# Mutating a nanobody against a tetratricopeptide repeat protein

The target was a tetratricopeptide repeat protein from Rhodobacterales.

Target sequence: MLRTLVRATAVFLVMALPAAAQDTGVDEEMQQIATAVEGLHEKAEAGNAKAAFYLSSLYHVGMFVSPDRQKAIDYLQAASDGGDPDGQYYLGLHHINGVDMERDVEAGTELIRAAAEAGHHAAKIAVEQHLDK

Starting nanobody, numbered sequentially along the chain: EVQLVESGGGLVQPGGSLRLSCAASGFGGSFLMMSWVRQAPGKGLEWVSYILEFADVTNYADSVKGRFTISRDNSKNTLYLQMNSLRAEDTASYYCARIRPFGPDPIVWGQGTLVTVSS

The two are predicted to dock like this:
Amino acid sequence: MLRTLVRATAVFLVMALPAAAQDTGVDEEMQQIATAVEGLHEKAEAGNAKAAFYLSSLYHVGMFVSPDRQKAIDYLQAASDGGDPDGQYYLGLHHINGVDMERDVEAGTELIRAAAEAGHHAAKIAVEQHLDK
Amino acid sequence: EVQLVESGGGLVQPGGSLRLSCAASGFGGSFLMMSWVRQAPGKGLEWVSYILEFADVTNYADSVKGRFTISRDNSKNTLYLQMNSLRAEDTASYYCARIRPFGPDPIVWGQGTLVTVSS
């Protein structure tokens, strides 16, 4: 447990602290990432469902942005509404398990089936193992 | 649960090459980030290379740039590290680490594979 938490911290710091203190190459790397994240926000605002999915994940994990559960859910909803199979799959799991929302197994099951029909591999497995009657 | 297993380590002479693999097994979706991290004997963790899936960005530590190449085959759920022109200072345990898009513990680590570069 303690070693896992230390390694988790180290992975997040891979981007930042020891190299960043001394190296213009690190500044360029961080600028590249900041530009990519800004691009995700622009694409999601324009209706790109895959970009919304990635933003939902970044806000959930707190990677390169401050973690924000409400933004994560809002972007996940947008991804699902836009037909992104990852968005449908994970929003479905949120509904089934009551994660950051009221539990709704029926709504979640519908989303998992939609993701499976769209070709989502994990969703297909879930339908076969848990939802198939 | 997602499980990461590294392979391809071993003993190699300076100037040699190795290809490391990291296979993901178990149920899961996409990853947000895939990376290689190493730990030399008696030293701390050192980042080696990563892929940011959300931006299709790859980067390398200066110490390995031009010698190492990160790649992936998402159809096989496998991450690779091609290591060329190996040096004694590359001796380390090499770990893959990946970041899941959702979950209470988003970071998944492998067990590591040992690379020894020695005459």
């Amino acid at each position: 447990m303690l070693r896992t938490l230390v390694r988790a911290t180290a992975v997040f710091l891979v981007m930042a602290l020891p190299a960043a203190a001394q190296d213009t190459g690190v500044d360029e790397e961080m600028q590249q990432i900041a530009t990519a994240v800004e691009g995700l926000h622009e694409k999601a605002e324009a209706g790109n469902a895959k970009a919304a999915f990635y933003l939902s994940s970044l806000y959930h994990v707190g990677m390169f942005v401050s973690p924000d559960r409400q933004k994560a859910i809002d972007y996940l909803q947008a991804a699902s509404d836009g037909g992104d199979p990852d968005g449908q799959y994970y929003l479905g799991l949120h509904h089934i398990n009551g994660v950051d929302m009221e539990r709704d197994v029926e709504a979640g099951t519908e989303l998992i089936r939609a993701a499976a029909e769209a070709g989502h591999h994990a969703a297909k497995i879930a339908v076969e193992q848990h939802l198939d009657k | 649960e997602v499980q990461l297993v590294e392979s391809g380590g071993g003993l190699v002479q300076p100037g040699g090459s190795l290809r490391l693999s990291c296979a993901a097994s178990g149920f899961g979706g996409s990853f947000l980030m895939m990376s290689w991290v190493r730990q030399a004997p008696g030293k701390g963790l050192e980042w080696v290379s990563y892929i940011l899936e959300f931006a299709d960005v790859t980067n390398y530590a200066d110490s390995v740039k031009g010698r190492f190449t990160i790649s992936r085959d998402n159809s096989k759920n496998t991450l690779y590290l091609q290591m060329n022109s190996l040096r004694a200072e590359d001796t380390a345990s090499y770990y893959c680490a990946r970041i899941r898009p959702f979950g209470p513990d988003p970071i998944v680590w492998g067990q590591g594979t040992l690379v020894t570069v020695s005459s």

All structures and outcomes came from computation, and none was measured in an experiment.

## Step 1: G28D

G28D, in the binder's CDR1, was predicted to be tolerated. Gly28 had only grazed target Ala122, whereas the aspartate rested against target His121. The added contact brought no clear benefit, so the starting sequence remained the working design.

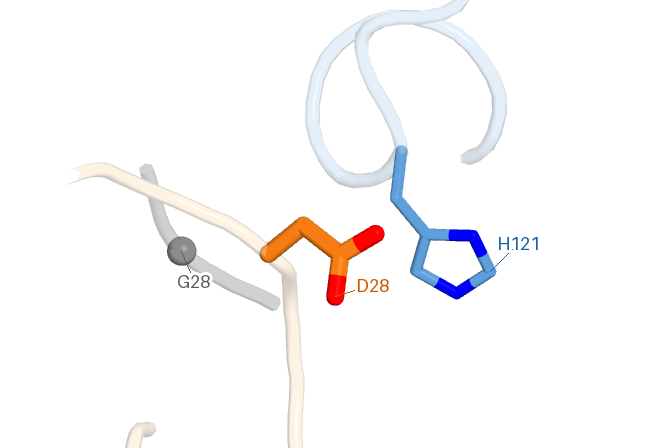
G28D beside target His121, with the old residue in gray, the new one in orange and the target in blue. Each close-up shows one of several predicted models, with close polar atoms joined by dashes; the description keeps to bonds found in a majority of the models.

## Step 2: F54I

Predicted binding was about the same with F54I, in CDR2. Binder Phe54 had lain against target Leu40, Tyr54, Leu58 and Phe64, and isoleucine reached the same residues, although the pose shifted. This largely hydrophobic patch apparently accepted a nonpolar side chain without a ring. The mutation was not kept.

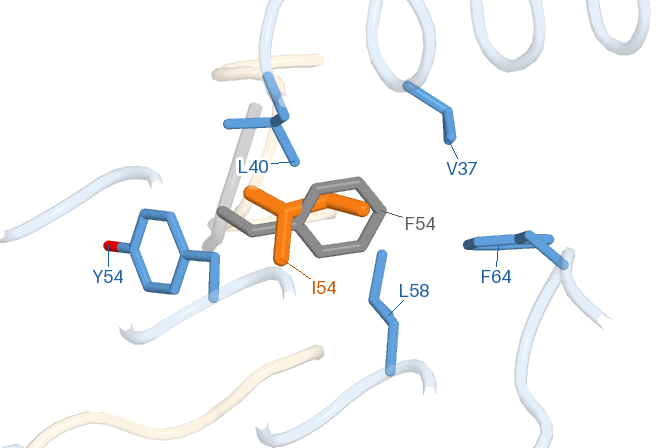
F54I among target Val37, Leu40, Tyr54, Leu58 and Phe64.

## Step 3: F102L

The CDR3 mutation F102L weakened predicted binding. Binder Phe102 had occupied a pocket formed by target Phe53, Ser56, Ser57, His60, Leu76, Tyr90 and His94. In a shifted pose, leucine retained only His60, Leu76 and Tyr90. A broad, flat ring probably filled this space better than a smaller branched chain, and phenylalanine stayed.

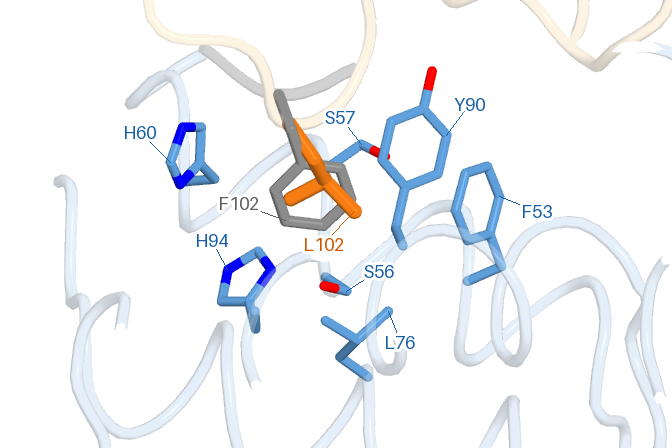
F102L with target Phe53, Ser56, Ser57, His60, Leu76, Tyr90 and His94.

## Step 4: P101G

P101G, also in CDR3, was predicted to be advantageous and entered the working design. Proline had touched target Phe53 and Tyr90 and made a backbone hydrogen bond to Ser57, while glycine merely brushed target Ser57, His60 and Val61. Elsewhere, binder Ser30 gained contact with target Phe53. These contacts did not readily explain the gain. Freed from proline's rigid ring, the loop may have settled with less strain.

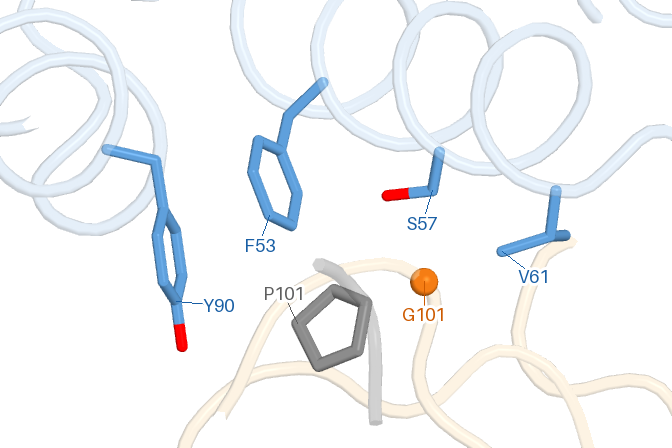
P101G near target Phe53, Ser57, Val61 and Tyr90.

## Step 5: F54Y

With F54Y, predicted binding became much weaker, and the mutation was dropped. The pose moved, and the tyrosine kept target Leu40, Tyr54 and Leu58 but lost Ala36 and Phe64. Since isoleucine had been tolerated here, the likely problem was the added hydroxyl, which needs room and is costly to bury without a hydrogen-bonding partner.

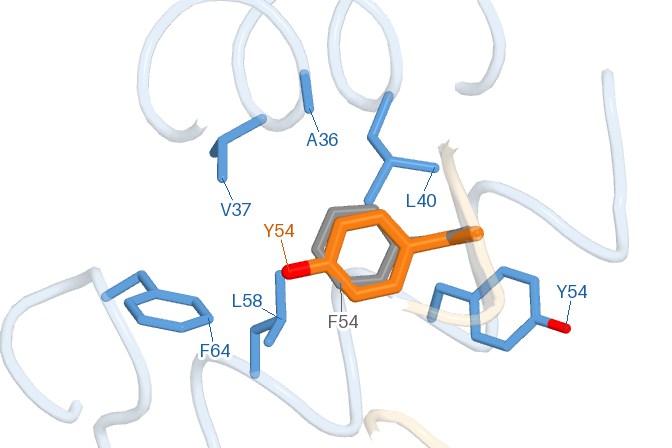
F54Y among target Ala36, Val37, Leu40, Tyr54, Leu58 and Phe64.

## Step 6: F27L/L32I/F102Y

The combination F27L/L32I/F102Y was predicted to be tolerated and left the working design unchanged. In CDR1, Leu27 settled against target His121, which phenylalanine had only skimmed, while Ile32 kept target Leu58 and Met63 but lost Ser57. Binder Tyr102 held most of the pocket, giving up target His94 and adding a hydrogen bond to Ser56. Gains and losses may have cancelled, or each may have been small.

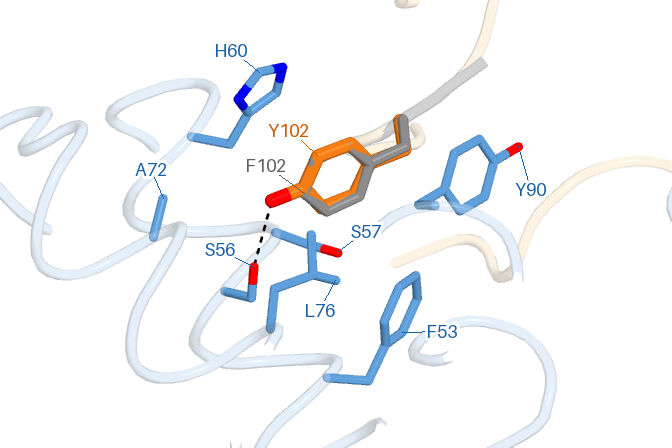
F102Y with target Phe53, Ser56, Ser57, His60, Ala72, Leu76 and Tyr90.

## Step 7: F27L/R100F/F102Y

Predicted binding was stronger with F27L/R100F/F102Y, and all three mutations were carried forward. Binder Leu27 again met target His121, and Tyr102 again hydrogen-bonded to target Ser56. In CDR3, Arg100 had lacked a steady partner, and its replacement made only glancing contact with target Val61.

This step differed from the previous one in having R100F and retaining Leu32, and the pose also shifted. Exchanging a charged side chain for an aromatic one might have changed how the loop sat, but no single mutation could be credited.

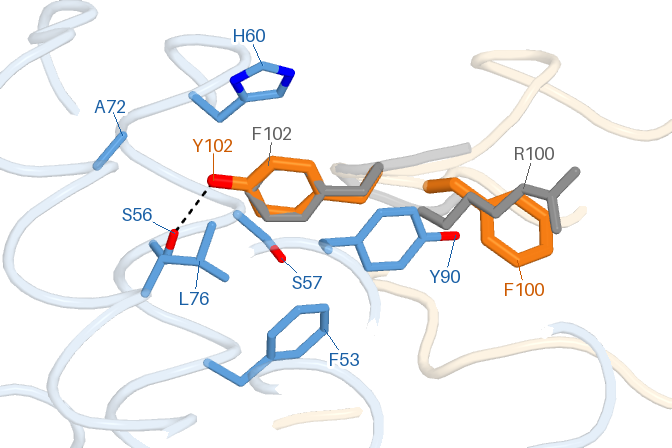
F102Y and R100F, with target residues including Phe53, Ser56, His60 and Tyr90.

## Step 8: L27I/F54E/Y102F

L27I/F54E/Y102F was predicted to be severely damaging and was discarded. Binder Ile27 still touched target His121, and Phe102 traded the hydrogen bond to target Ser56 for contact with His94. Binder Glu54 kept target Leu40 and Tyr54 but lost Leu58 and Phe64. Placing a charge in that hydrophobic patch was the most plausible cause, in line with F54Y, though the glutamate was never tried alone.

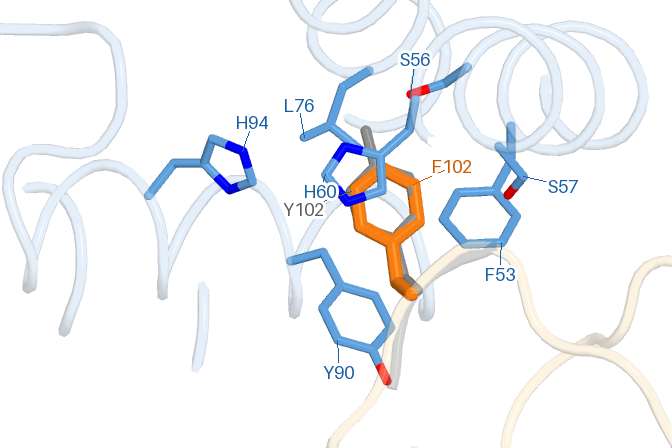
Y102F with target Phe53, Ser56, Ser57, His60, Leu76, Tyr90 and His94.

## Step 9: G29N/S30V/Y102H

Much weaker predicted binding followed G29N/S30V/Y102H, so the working design stood. Binder Ser30 had hydrogen-bonded to target Lys50 and Asp86. Valine, which has no hydroxyl, lay against target Phe53 and Asp86 without those bonds, and the neighbouring Asn29 found no steady partner. Binder His102 preserved the tyrosine's contacts and added a hydrogen bond to target Ser57. The lost CDR1 bonds were therefore a reasonable suspect, although the smaller, more polar histidine could also have contributed.

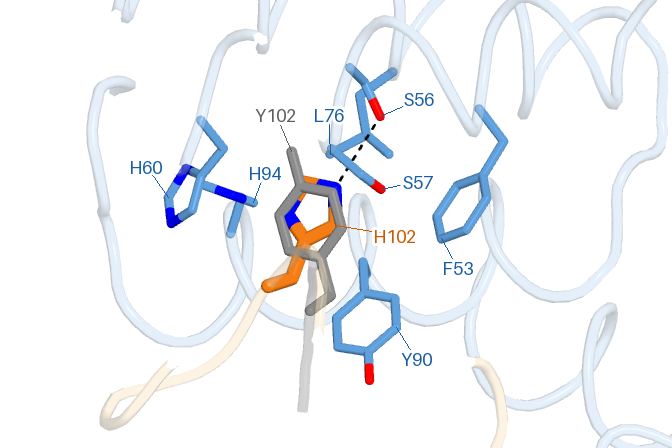
Y102H with target Phe53, Ser56, Ser57, His60, Leu76, Tyr90 and His94.

## Step 10: I99Y

I99Y, in CDR3, left predicted binding essentially unchanged and was not adopted. Isoleucine and tyrosine both just grazed target Met63, so the larger side chain added little, and binder Met33 lost its own contact with that methionine.

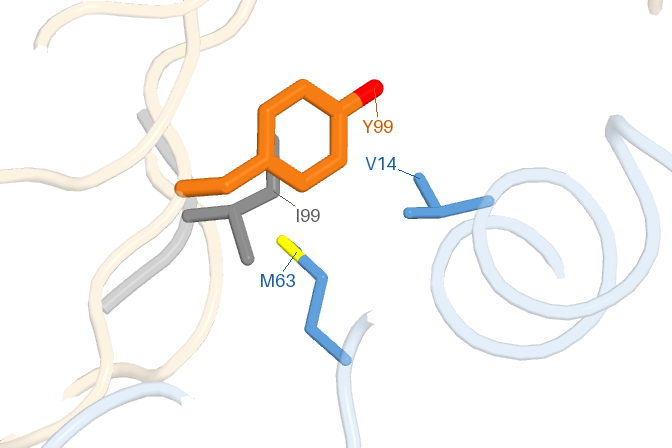
I99Y near target Val14 and Met63.

## Step 11: S30D/Y50F/G103S

S30D/Y50F/G103S was predicted to be highly damaging and was set aside. Binder Asp30 hydrogen-bonded to target Tyr90 in place of Lys50 and Asp86, perhaps because Asp86 repelled its negative charge. In CDR2, removing the Tyr50 hydroxyl abolished a hydrogen bond to target Glu29, and in CDR3, Ser103 made no lasting contact. The pose shifted, and binder Leu32 and Met33 came away from target Met63. Disrupting polar contacts at separate sites probably mattered, but the blame could not be divided.

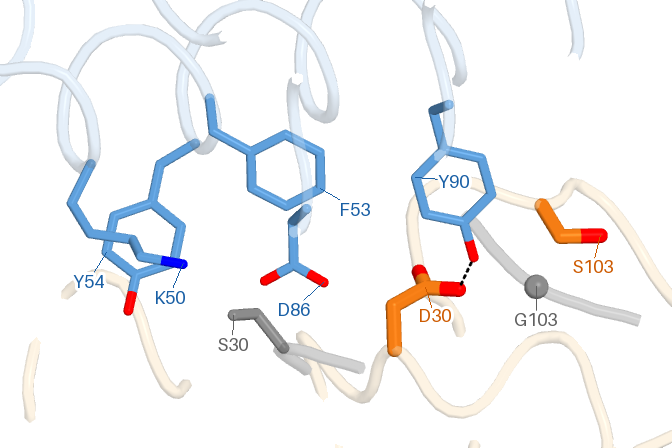
S30D and G103S with target Lys50, Phe53, Tyr54, Asp86 and Tyr90.

## Step 12: P106L

The CDR3 mutation P106L was predicted to be tolerated. Proline had made no consistent contact in the working design, whereas leucine reached target Val61. This small hydrophobic contact was evidently not enough alone, and the mutation was not retained.

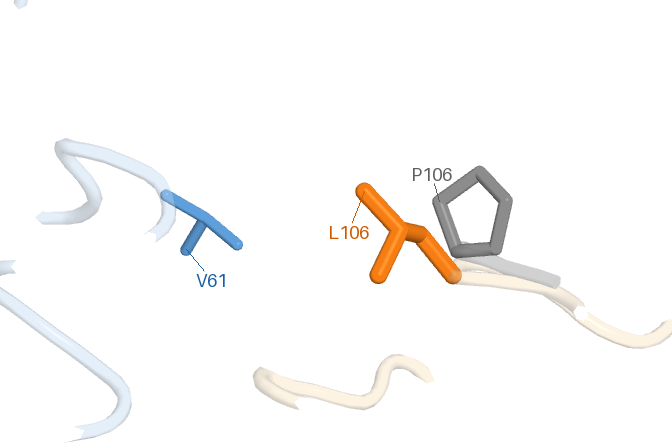
P106L beside target Val61.

## Step 13: L32F

L32F made predicted binding far weaker and was rejected. The phenylalanine kept leucine's contacts with target Ser57, Leu58 and Met63 and added Tyr54 and Val61. However, binder Phe54 lost target Phe64, and binder Tyr102 lost its hydrogen bond to target Ser56. The bulky ring seemed to gain its own contacts by disturbing the sites on either side.

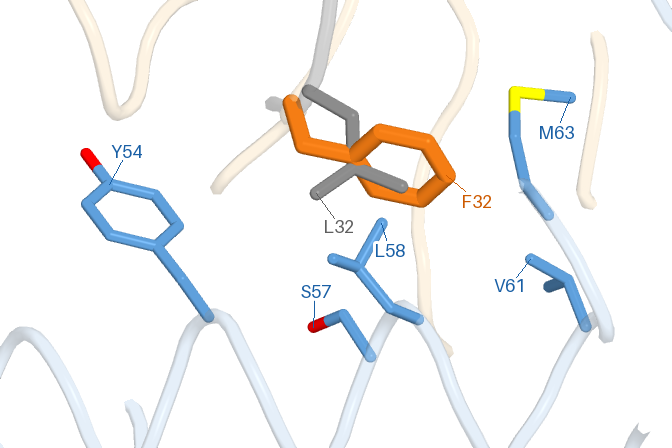
L32F among target Tyr54, Ser57, Leu58, Val61 and Met63.

## Step 14: L32I/I99Y/P106L

Together, L32I/I99Y/P106L was predicted to be advantageous and gave the new working design. Binder Ile32 kept target Ser57, Leu58 and Met63, Tyr99 now lay against target Met63, and Leu106 met target Val61. Binder Phe54 also gained target Ala36, and the Gly101 backbone formed a hydrogen bond to target His60.

I99Y and P106L had each been neutral alone, and L32I had appeared in a neutral combination. The benefit may thus have come from small packing adjustments that reinforced one another.

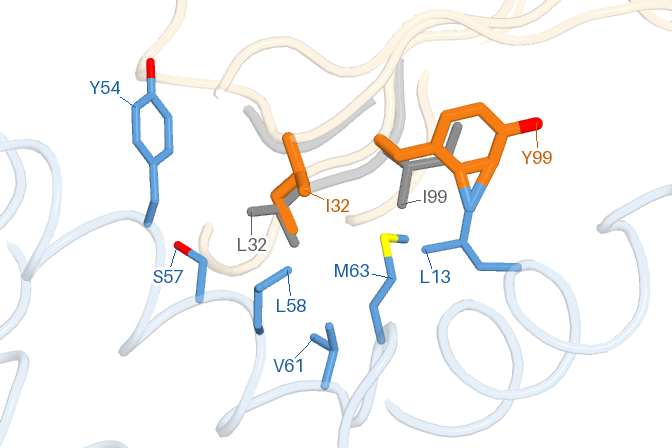
L32I and I99Y with target Leu13, Tyr54, Ser57, Leu58, Val61 and Met63.

## Step 15: G29T

Predicted binding held about level with G29T, in CDR1, and glycine was kept. Where Gly29 had scarcely reached target Asp86, threonine touched target Phe53, Asp86 and Tyr90 and hydrogen-bonded to Tyr90. The contacts did not explain why no gain followed.

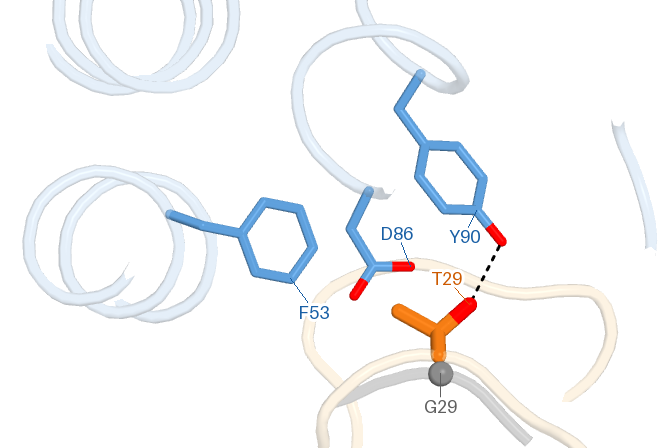
G29T beside target Phe53, Asp86 and Tyr90.

## The final design and what the predictions favored

The best design was the one from step 14, carrying F27L/L32I/I99Y/R100F/P101G/F102Y/P106L. Its predicted binding was far stronger than that of the starting nanobody, and its interface was modelled with confidence.

Final sequence: EVQLVESGGGLVQPGGSLRLSCAASGLGGSFIMMSWVRQAPGKGLEWVSYILEFADVTNYADSVKGRFTISRDNSKNTLYLQMNSLRAEDTASYYCARYFGYGPDLIVWGQGTLVTVSS

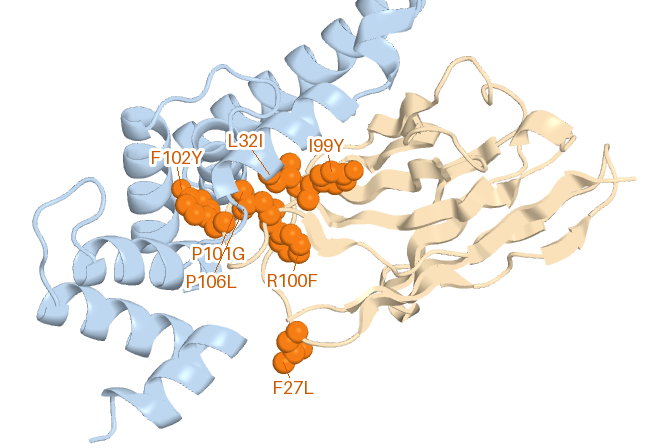
The final complex, with the target in pale blue, the binder in pale orange and the side chains that differ from the start as orange spheres.

The predictions favored an interface built around binder positions 102, 54 and 32. Position 102 suited tyrosine or phenylalanine, whose rings filled the pocket around target Phe53, His60 and Tyr90. Position 54 called for a nonpolar side chain, phenylalanine or isoleucine, against target Leu40, Leu58 and Phe64. Position 32 suited a medium-sized aliphatic residue, leucine or isoleucine, beside target Leu58 and Met63.

Around this core, the predictions favored glycine over proline at binder position 101. They also appeared to favor keeping the hydroxyls of Ser30, facing target Lys50 and Asp86, and Tyr50, facing target Glu29, though that evidence came from combined mutations. Binder Leu27, Tyr99, Phe100 and Leu106 were likewise favored only as members of groups.

The changes to avoid in the binder were a polar or, probably, charged group at 54, leucine at 102 and a bulky ring at 32. Extra contacts alone did not ensure stronger predicted binding, particularly when they came at the expense of existing ones.